# Fitting a nanobody to an Xre family regulator

An arginine projects from a helix of the target, a putative Xre family transcriptional regulator from Selenomonas. It offers a binder two kinds of chemistry: a positive tip to pair with and a long stalk to pack against. The structures and binding effects described here come from a prediction model, so they are plausible guesses rather than measurements.

Target sequence: MSITGQRLRLLREEKQWSQEVVARKIGISRTAYNKYESGVIQPVRKIKELAGIFGVSADYILGSADNVSSVGDAVPKVHRQMRKYMDLSDNGREIVDITLDAVYEREERKSMLPSGDM

Starting nanobody: QVQLVESGGGLVQAGGSLRLSCAASRSISSIILMGWYRQAPGKQRELVADINSDGSTRYADSVKGRFTIARDNAKNTAYLQMNSLKPEDTAVYYCNAFVGGYPGIDLWGQGTQVTVSS

Computed backbone of the complex, before any changes:
Amino acid sequence: MSITGQRLRLLREEKQWSQEVVARKIGISRTAYNKYESGVIQPVRKIKELAGIFGVSADYILGSADNVSSVGDAVPKVHRQMRKYMDLSDNGREIVDITLDAVYEREERKSMLPSGDM
Amino acid sequence: QVQLVESGGGLVQAGGSLRLSCAASRSISSIILMGWYRQAPGKQRELVADINSDGSTRYADSVKGRFTIARDNAKNTAYLQMNSLKPEDTAVYYCNAFVGGYPGIDLWGQGTQVTVSS
Repeated sequence: MSITGQRLRLLREEKQWSQEVVARKIGISRTAYNKYESGVIQPVRKIKELAGIFGVSADYILGSADNVSSVGDAVPKVHRQMRKYMDLSDNGREIVDITLDAVYEREERKSMLPSGDM
Repeated sequence: QVQLVESGGGLVQAGGSLRLSCAASRSISSIILMGWYRQAPGKQRELVADINSDGSTRYADSVKGRFTIARDNAKNTAYLQMNSLKPEDTAVYYCNAFVGGYPGIDLWGQGTQVTVSS
């Protein structure tokens, strides 16, 4: 499944919309919309409509903001965790931020250790 | 804030007719779709009919030939003419409007009961 298809599916499921509902909102058949979610066709013709109905950028839907790295694939778990993060209190978000930053810096430092001095 | 104002429900004998109306509380040029869903006790809400701003329509198979949807874009009002009513048409009918924007927004009416006696 393409990153575009994964993101469309997650956005749709968050709204609790069926594929038929999305298709009606952007003026195409459900079969044509399914080709977007399955990755058979990129939604170039309907990208503005999709961005509008979901309230996200076209770049997000098309995956261009993520650059094609394997880490950049839209994983449903990442979306669920971001929703939890957005629902936290200011204090809760700060705790998560501190932990994430600490782990990230540790992993980044390990990858940058000078050779020969280890 | 845009509100949907519904009218036209009630009790009717099988074979009879009702006309539902749904109006937006203020003029909106960006209403993409207007229509009705219905929900009978113990069942999922299902599409009955919708109509886009260019006049194209969609109907559930169960109502084709009996129900007609129309739209007055100048008044932001949709009408559902329900003819040859059957007891299985008994449900709460909800008006829906999908307003374009970033994001697009679904508006829902409060629902109106339609009861068809045998």

That arginine is target Arg24. Binder Asp50 forms a salt bridge with it, while binder Leu33, Leu47 and Arg58 lie against it. The binder's CDR3 loop covers target Trp17, Lys25 and much of the stretch from Ala51 to Ser57. Numbering is sequential along each chain, not by an antibody scheme, and every swap is in the binder.

## Trial 1: P103G and G104D

In CDR3, Pro103 grazes target Gly52 through Gly55, and Gly104 makes a backbone-to-backbone hydrogen bond with target Gly52. Swapping both is predicted to weaken binding greatly, and no reliable pose emerges. Proline restricts a backbone and glycine frees it, so the pair may disturb the loop's shape.

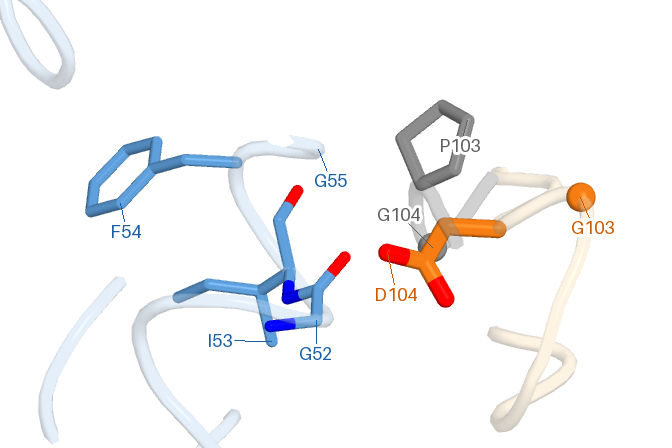
P103G and G104D beside target Gly52 through Gly55, with old side chains in gray, new ones in orange and target residues in blue. Each close-up shows one of several predicted models, with close polar atoms joined by dashes; the text follows the consensus of the predictions, so the two can differ.

## Trial 2: I32N and R58G

Ile32 in CDR1 brushes target Lys25, while Arg58 in CDR2 rests against target Arg24 despite their like charges. This variant is predicted to bind worse than the start and cannot be placed with confidence. Lost packing may outweigh any relief from repulsion, though I32N could also be responsible.

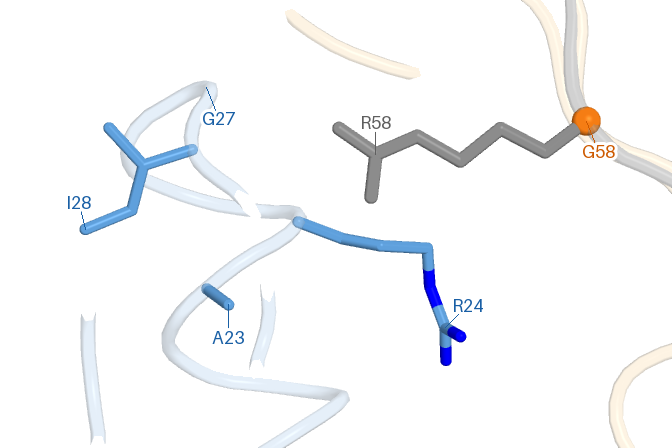
R58G near target Ala23, Arg24, Gly27 and Ile28.

## Trial 3: N52R and G100M

Neither Asn52 in CDR2 nor Gly100 in CDR3 has a consistent target contact. Together, the swaps are predicted to strengthen binding, and both enter the best design so far.

Binder Arg52 hydrogen-bonds to the backbone of target Arg24 and Lys25 and lies against Arg24 and Gly27. Carbonyls exposed at a helix end plausibly suit its positive tip. Binder Met100 covers target Gly52 and Ile53. The pose shifts: binder Ser56 and Gly104 gain hydrogen bonds to target Arg24 and Ile53 respectively, while binder Leu33 leaves target Lys25. Either swap, or both, could supply the benefit.

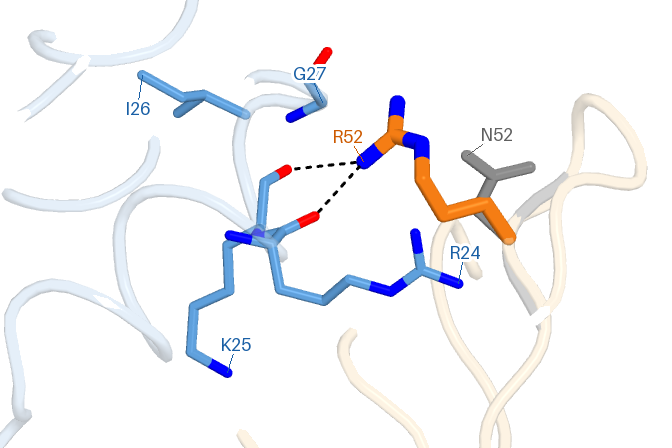
N52R with target Arg24 through Gly27.

## Trial 4: G101P and G104L

Binder Gly101 lightly touches target Gly52, Ile53 and Arg83, and binder Gly104 now bonds to the backbones of target Gly52 and Ile53. The variant is predicted to bind far worse than the best design so far. No dependable pose is found; perhaps the loop needs glycine's flexibility or small size at one of these positions.

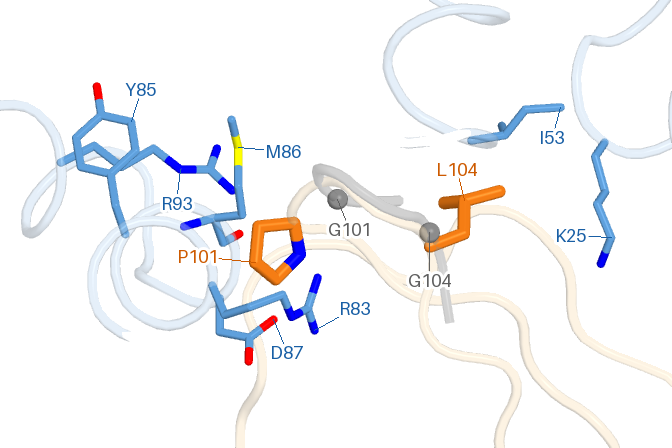
G101P and G104L with target residues including Lys25, Ile53 and Arg83.

## Trial 5: T57Y and D106S

Thr57 in CDR2 skims target Arg24, and Asp106 in CDR3 forms a salt bridge with target Lys25. Replacing them is predicted to weaken binding sharply, leaving the pose uncertain. Serine cannot supply the negative charge, a likely cost, but the bulky tyrosine may contribute too.

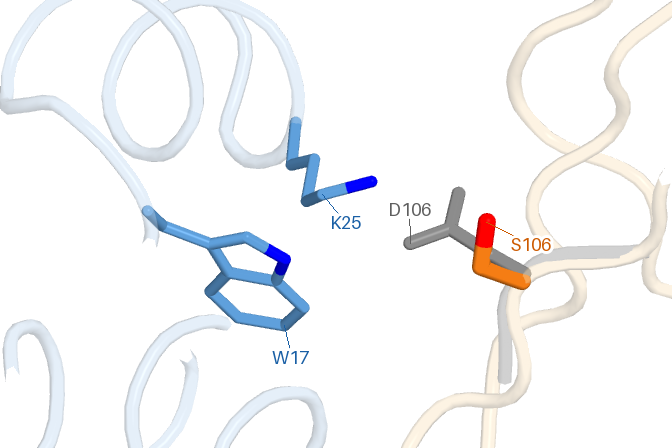
D106S with target Trp17 and Lys25.

## Trial 6: R58Y

Binder Arg58 now makes a salt bridge with target Glu20 while still pressing against the positive Arg24. With tyrosine here, the nanobody is predicted to bind better, and the swap is carried forward alongside N52R and G100M.

Tyr58 packs against both target residues. A neutral ring probably preserves contact while removing repulsion, which seems worth the lost salt bridge. Elsewhere, binder Leu33 regains target Lys25 and binder Asp106 gains a hydrogen bond to target Trp17, although binder Ser56 loses its bond to target Arg24.

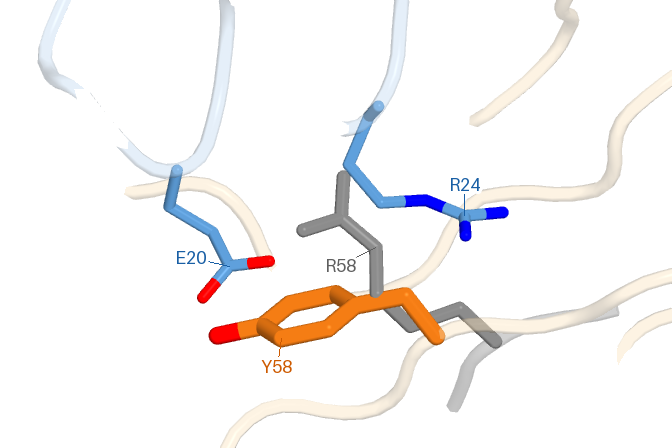
R58Y with target Glu20 and Arg24.

## Trial 7: F98M

Phe98 in CDR3 nestles against target Trp17, Lys25 and Ile53. Methionine is predicted to weaken binding greatly. It keeps only the Lys25 contact, and binder Asp106 loses its bond to target Trp17. A flexible chain, though hydrophobic, apparently cannot fill this spot as the phenyl ring does.

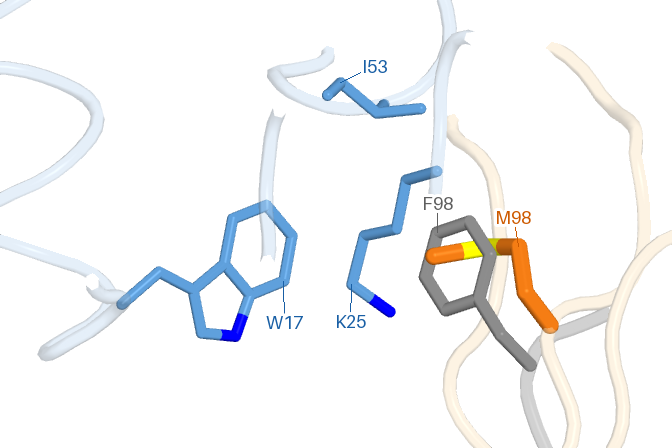
F98M with target Trp17, Lys25 and Ile53.

## Trial 8: R52I and P103N

Binder Arg52 bonds to the backbone of target Arg24 and Lys25, while binder Pro103 sits lightly by target Gly52 through Gly55. The double swap is predicted to bind much worse, with no trustworthy pose. Isoleucine's side chain cannot donate hydrogen bonds, and asparagine may loosen CDR3; the two effects cannot be separated here.

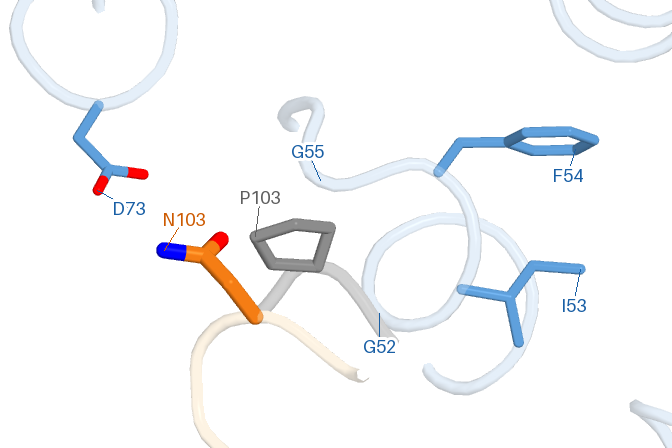
P103N with target Gly52 through Gly55 and Asp73.

## Trial 9: I32Y and F98E

Binder Ile32 just reaches target Lys25, and binder Phe98 contacts target Trp17, Lys25 and Ile53. These swaps are predicted to weaken binding severely, and the complex has no convincing arrangement. Glutamate could in principle pair with the lysine, but burying a charge beside tryptophan and isoleucine is probably costly. The share due to I32Y is unknown.

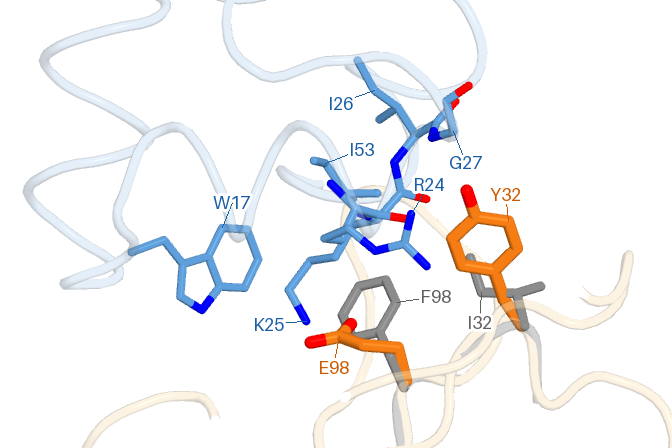
I32Y and F98E with target Trp17, Arg24 through Gly27, and Ile53.

## Trial 10: T57S and F98W

Binder Thr57 has only a glancing contact with target Arg24, whereas binder Phe98 sits against target Trp17, Lys25 and Ile53. The resulting design is predicted to bind far worse.

Both new residues keep those contacts, but the pose moves. Binder Tyr102 loses its packing with target Gly55 and its bond to target Ser57, and binder Asp106 loses its bond to target Trp17. The larger ring may displace CDR3, although T57S cannot be excluded.

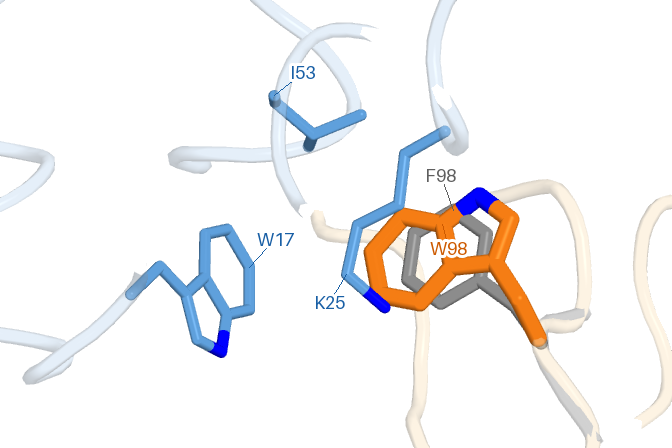
F98W with target Trp17, Lys25 and Ile53.

## Trial 11: P103V

Binder Pro103, in marginal contact with target Gly52 through Gly55, now changes alone. Valine is predicted to weaken binding greatly.

In a shifted pose, Val103 meets target His79, and binder Gln1 and Val2 reach target Asp87 and Met86. Binder Arg26 approaches the like-charged target Arg93. Meanwhile binder Phe98 leaves target Trp17, and binder Tyr102 leaves target Ala51 and Gly55. Proline likely matters by holding its neighbors in position.

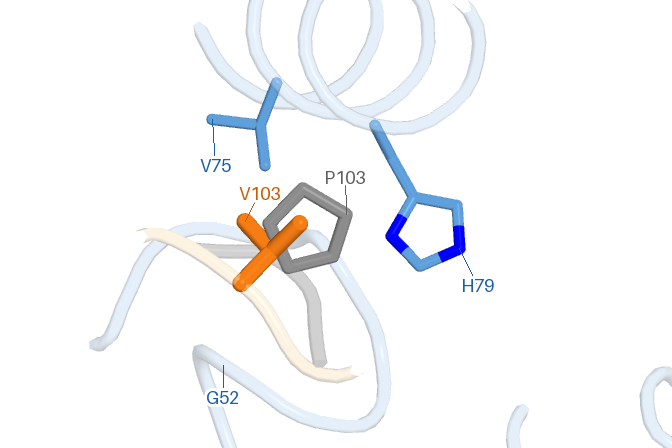
P103V with target Gly52, Val75 and His79.

## Trial 12: Y58W and G101H

Binder Tyr58 lies across target Glu20 and Arg24, and binder Gly101 grazes target Gly52 and Ile53. With both replaced, the nanobody is predicted to bind worse.

Trp58 retains the packing and adds a hydrogen bond to target Glu20. His101 only brushes target Gly52, and binder Tyr102 loses its bond to target Ser57. A disturbance in CDR3 may outweigh the new bond, but neither swap is isolated.

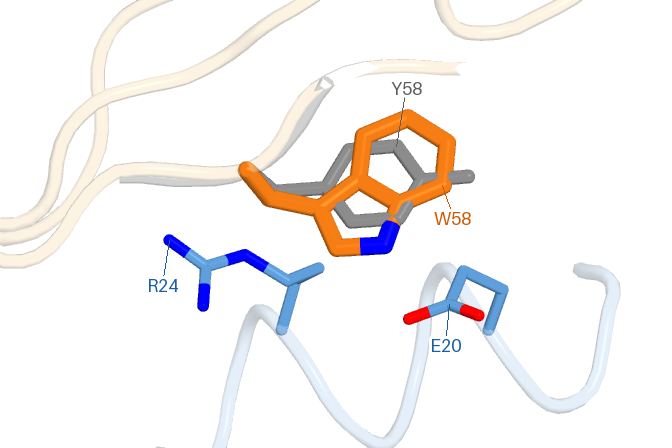
Y58W with target Glu20 and Arg24.

## Trial 13: Y102V

Tyr102 in CDR3 covers target Ala51, Gly52, Gly55 and Val56 and hydrogen-bonds to the backbone of Val56 and Ser57. The swap is predicted to weaken binding. Valine retains just a faint contact with target Gly52, presumably because it lacks both the ring's reach and its hydroxyl.

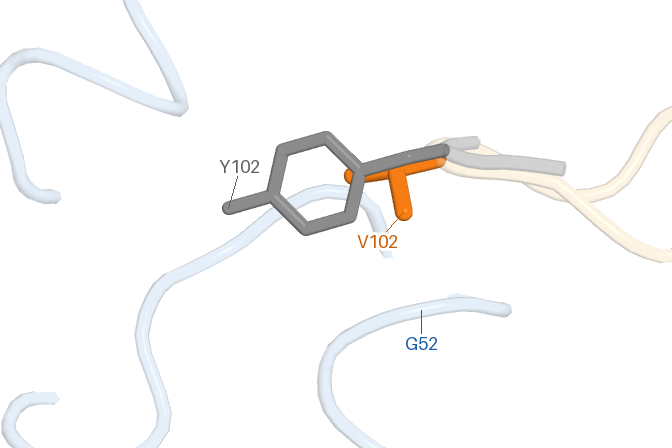
Y102V with target Gly52.

## Trial 14: R52Y

Binder Arg52 rests on target Arg24 and Gly27 and bonds to the backbone of Arg24 and Lys25. The tyrosine variant is predicted to bind much worse. It keeps these contacts and even adds a bond to the target's Gly27 backbone, so contacts do not explain the result. One possibility is that the helix end prefers a positive charge.

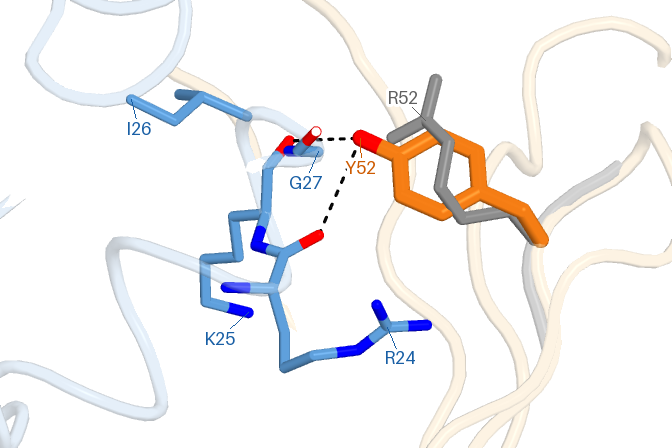
R52Y with target Arg24 through Gly27.

## Trial 15: F98Y

This swap adds a hydroxyl to binder Phe98, next to target Trp17, Lys25 and Ile53. It is predicted to weaken binding sharply. The pose changes, Tyr98 loses target Trp17, and binder Tyr102 loses packing with target Gly55 and Val56 and its bond to Ser57. As with methionine and tryptophan, the likely problem is an imperfect fit.

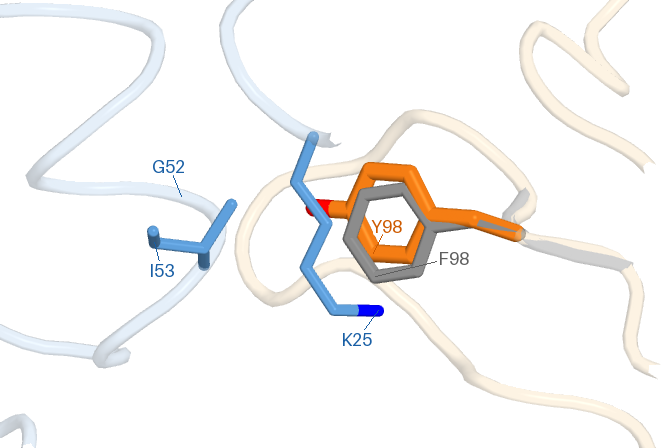
F98Y with target Lys25, Gly52 and Ile53.

## Trial 16: G101L

Binder Gly101 scarcely meets target Gly52 and Ile53. With leucine, the design is predicted to bind worse. Leu101 finds no stable partner, and in the altered pose binder Tyr102 loses packing with target Ala51 and Val56 and its bond to Ser57. Glycine may permit the turn that seats Tyr102, consistent with the proline and histidine variants.

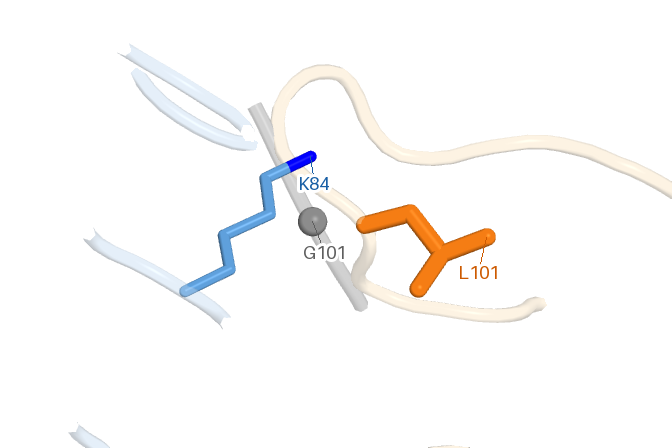
G101L with target Lys84.

## Trial 17: D106E

Binder Asp106 pairs with target Lys25 and hydrogen-bonds to target Trp17. Lengthening it by one carbon is predicted to weaken binding. Glutamate keeps the salt bridge but drops the hydrogen bond, suggesting that aspartate's shorter reach serves both partners.

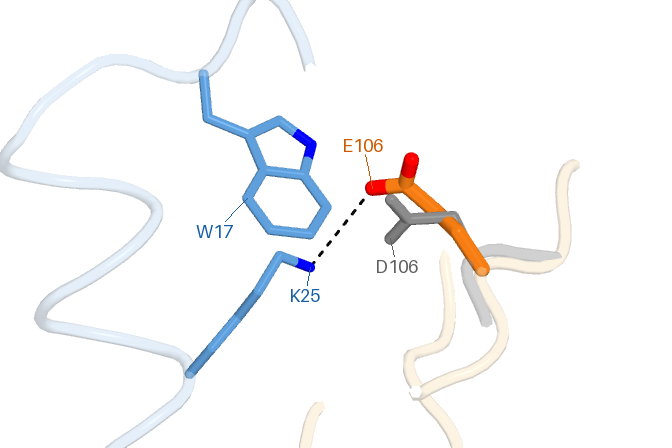
D106E with target Trp17 and Lys25.

## Trial 18: I32F and Y58D

Binder Ile32 lies at the fringe of target Lys25, and binder Tyr58 leans on target Glu20 and Arg24. This pair is predicted to weaken binding greatly, and no reliable pose results. Aspartate might attract Arg24, but it gives up the ring and may repel Glu20. I32F could also contribute.

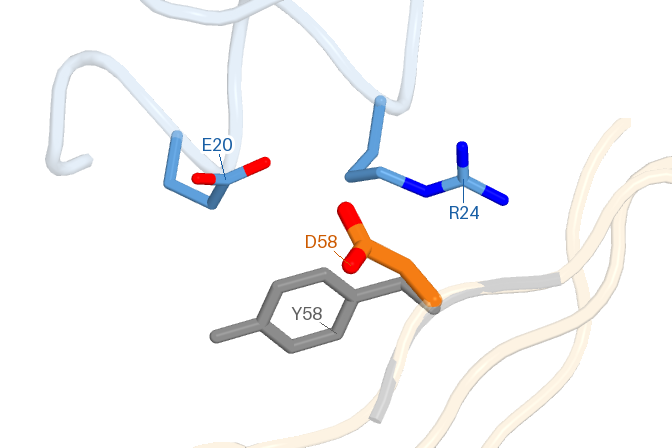
Y58D with target Glu20 and Arg24.

## The final design: N52R, R58Y and G100M

The best design overall comes from trial 6. It is predicted to bind far better than the start, with a confidently modelled interface.

Final nanobody: QVQLVESGGGLVQAGGSLRLSCAASRSISSIILMGWYRQAPGKQRELVADIRSDGSTYYADSVKGRFTIARDNAKNTAYLQMNSLKPEDTAVYYCNAFVMGYPGIDLWGQGTQVTVSS

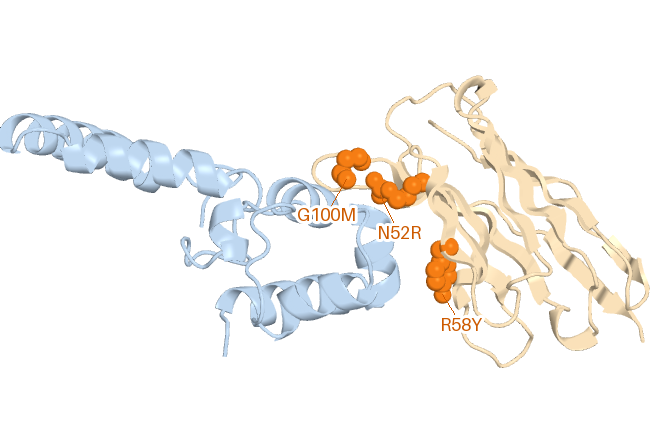
The final complex, with the target in pale blue, the binder in pale orange and the side chains changed by N52R, R58Y and G100M as orange spheres.

## What this target wants

Around target Arg24, the predictions favor a binder with arginine at 52 to meet the exposed backbone and a neutral tyrosine at 58 to lie across target Glu20 and Arg24. Binder Asp50 supplies a salt bridge and Leu33 adds packing, though neither is varied.

In CDR3, they favor phenylalanine at 98 against target Trp17, Lys25 and Ile53, tyrosine at 102 to reach the target backbone at Val56 and Ser57, and aspartate at 106 to engage target Trp17 and Lys25. Binder Met100 adds hydrophobic contact with target Ile53, though its separate benefit is untested. Binder Gly101, Pro103 and Gly104 appear to shape the loop, with Gly104 also bonding to the backbone of target Gly52.

The predictions argue against a charged side chain at binder position 58, against losing the arginine at 52, and against even close substitutes for Phe98. They also discourage replacing the loop's proline or adding bulk to its remaining glycines, since a residue with little contact of its own may position those that carry the interface.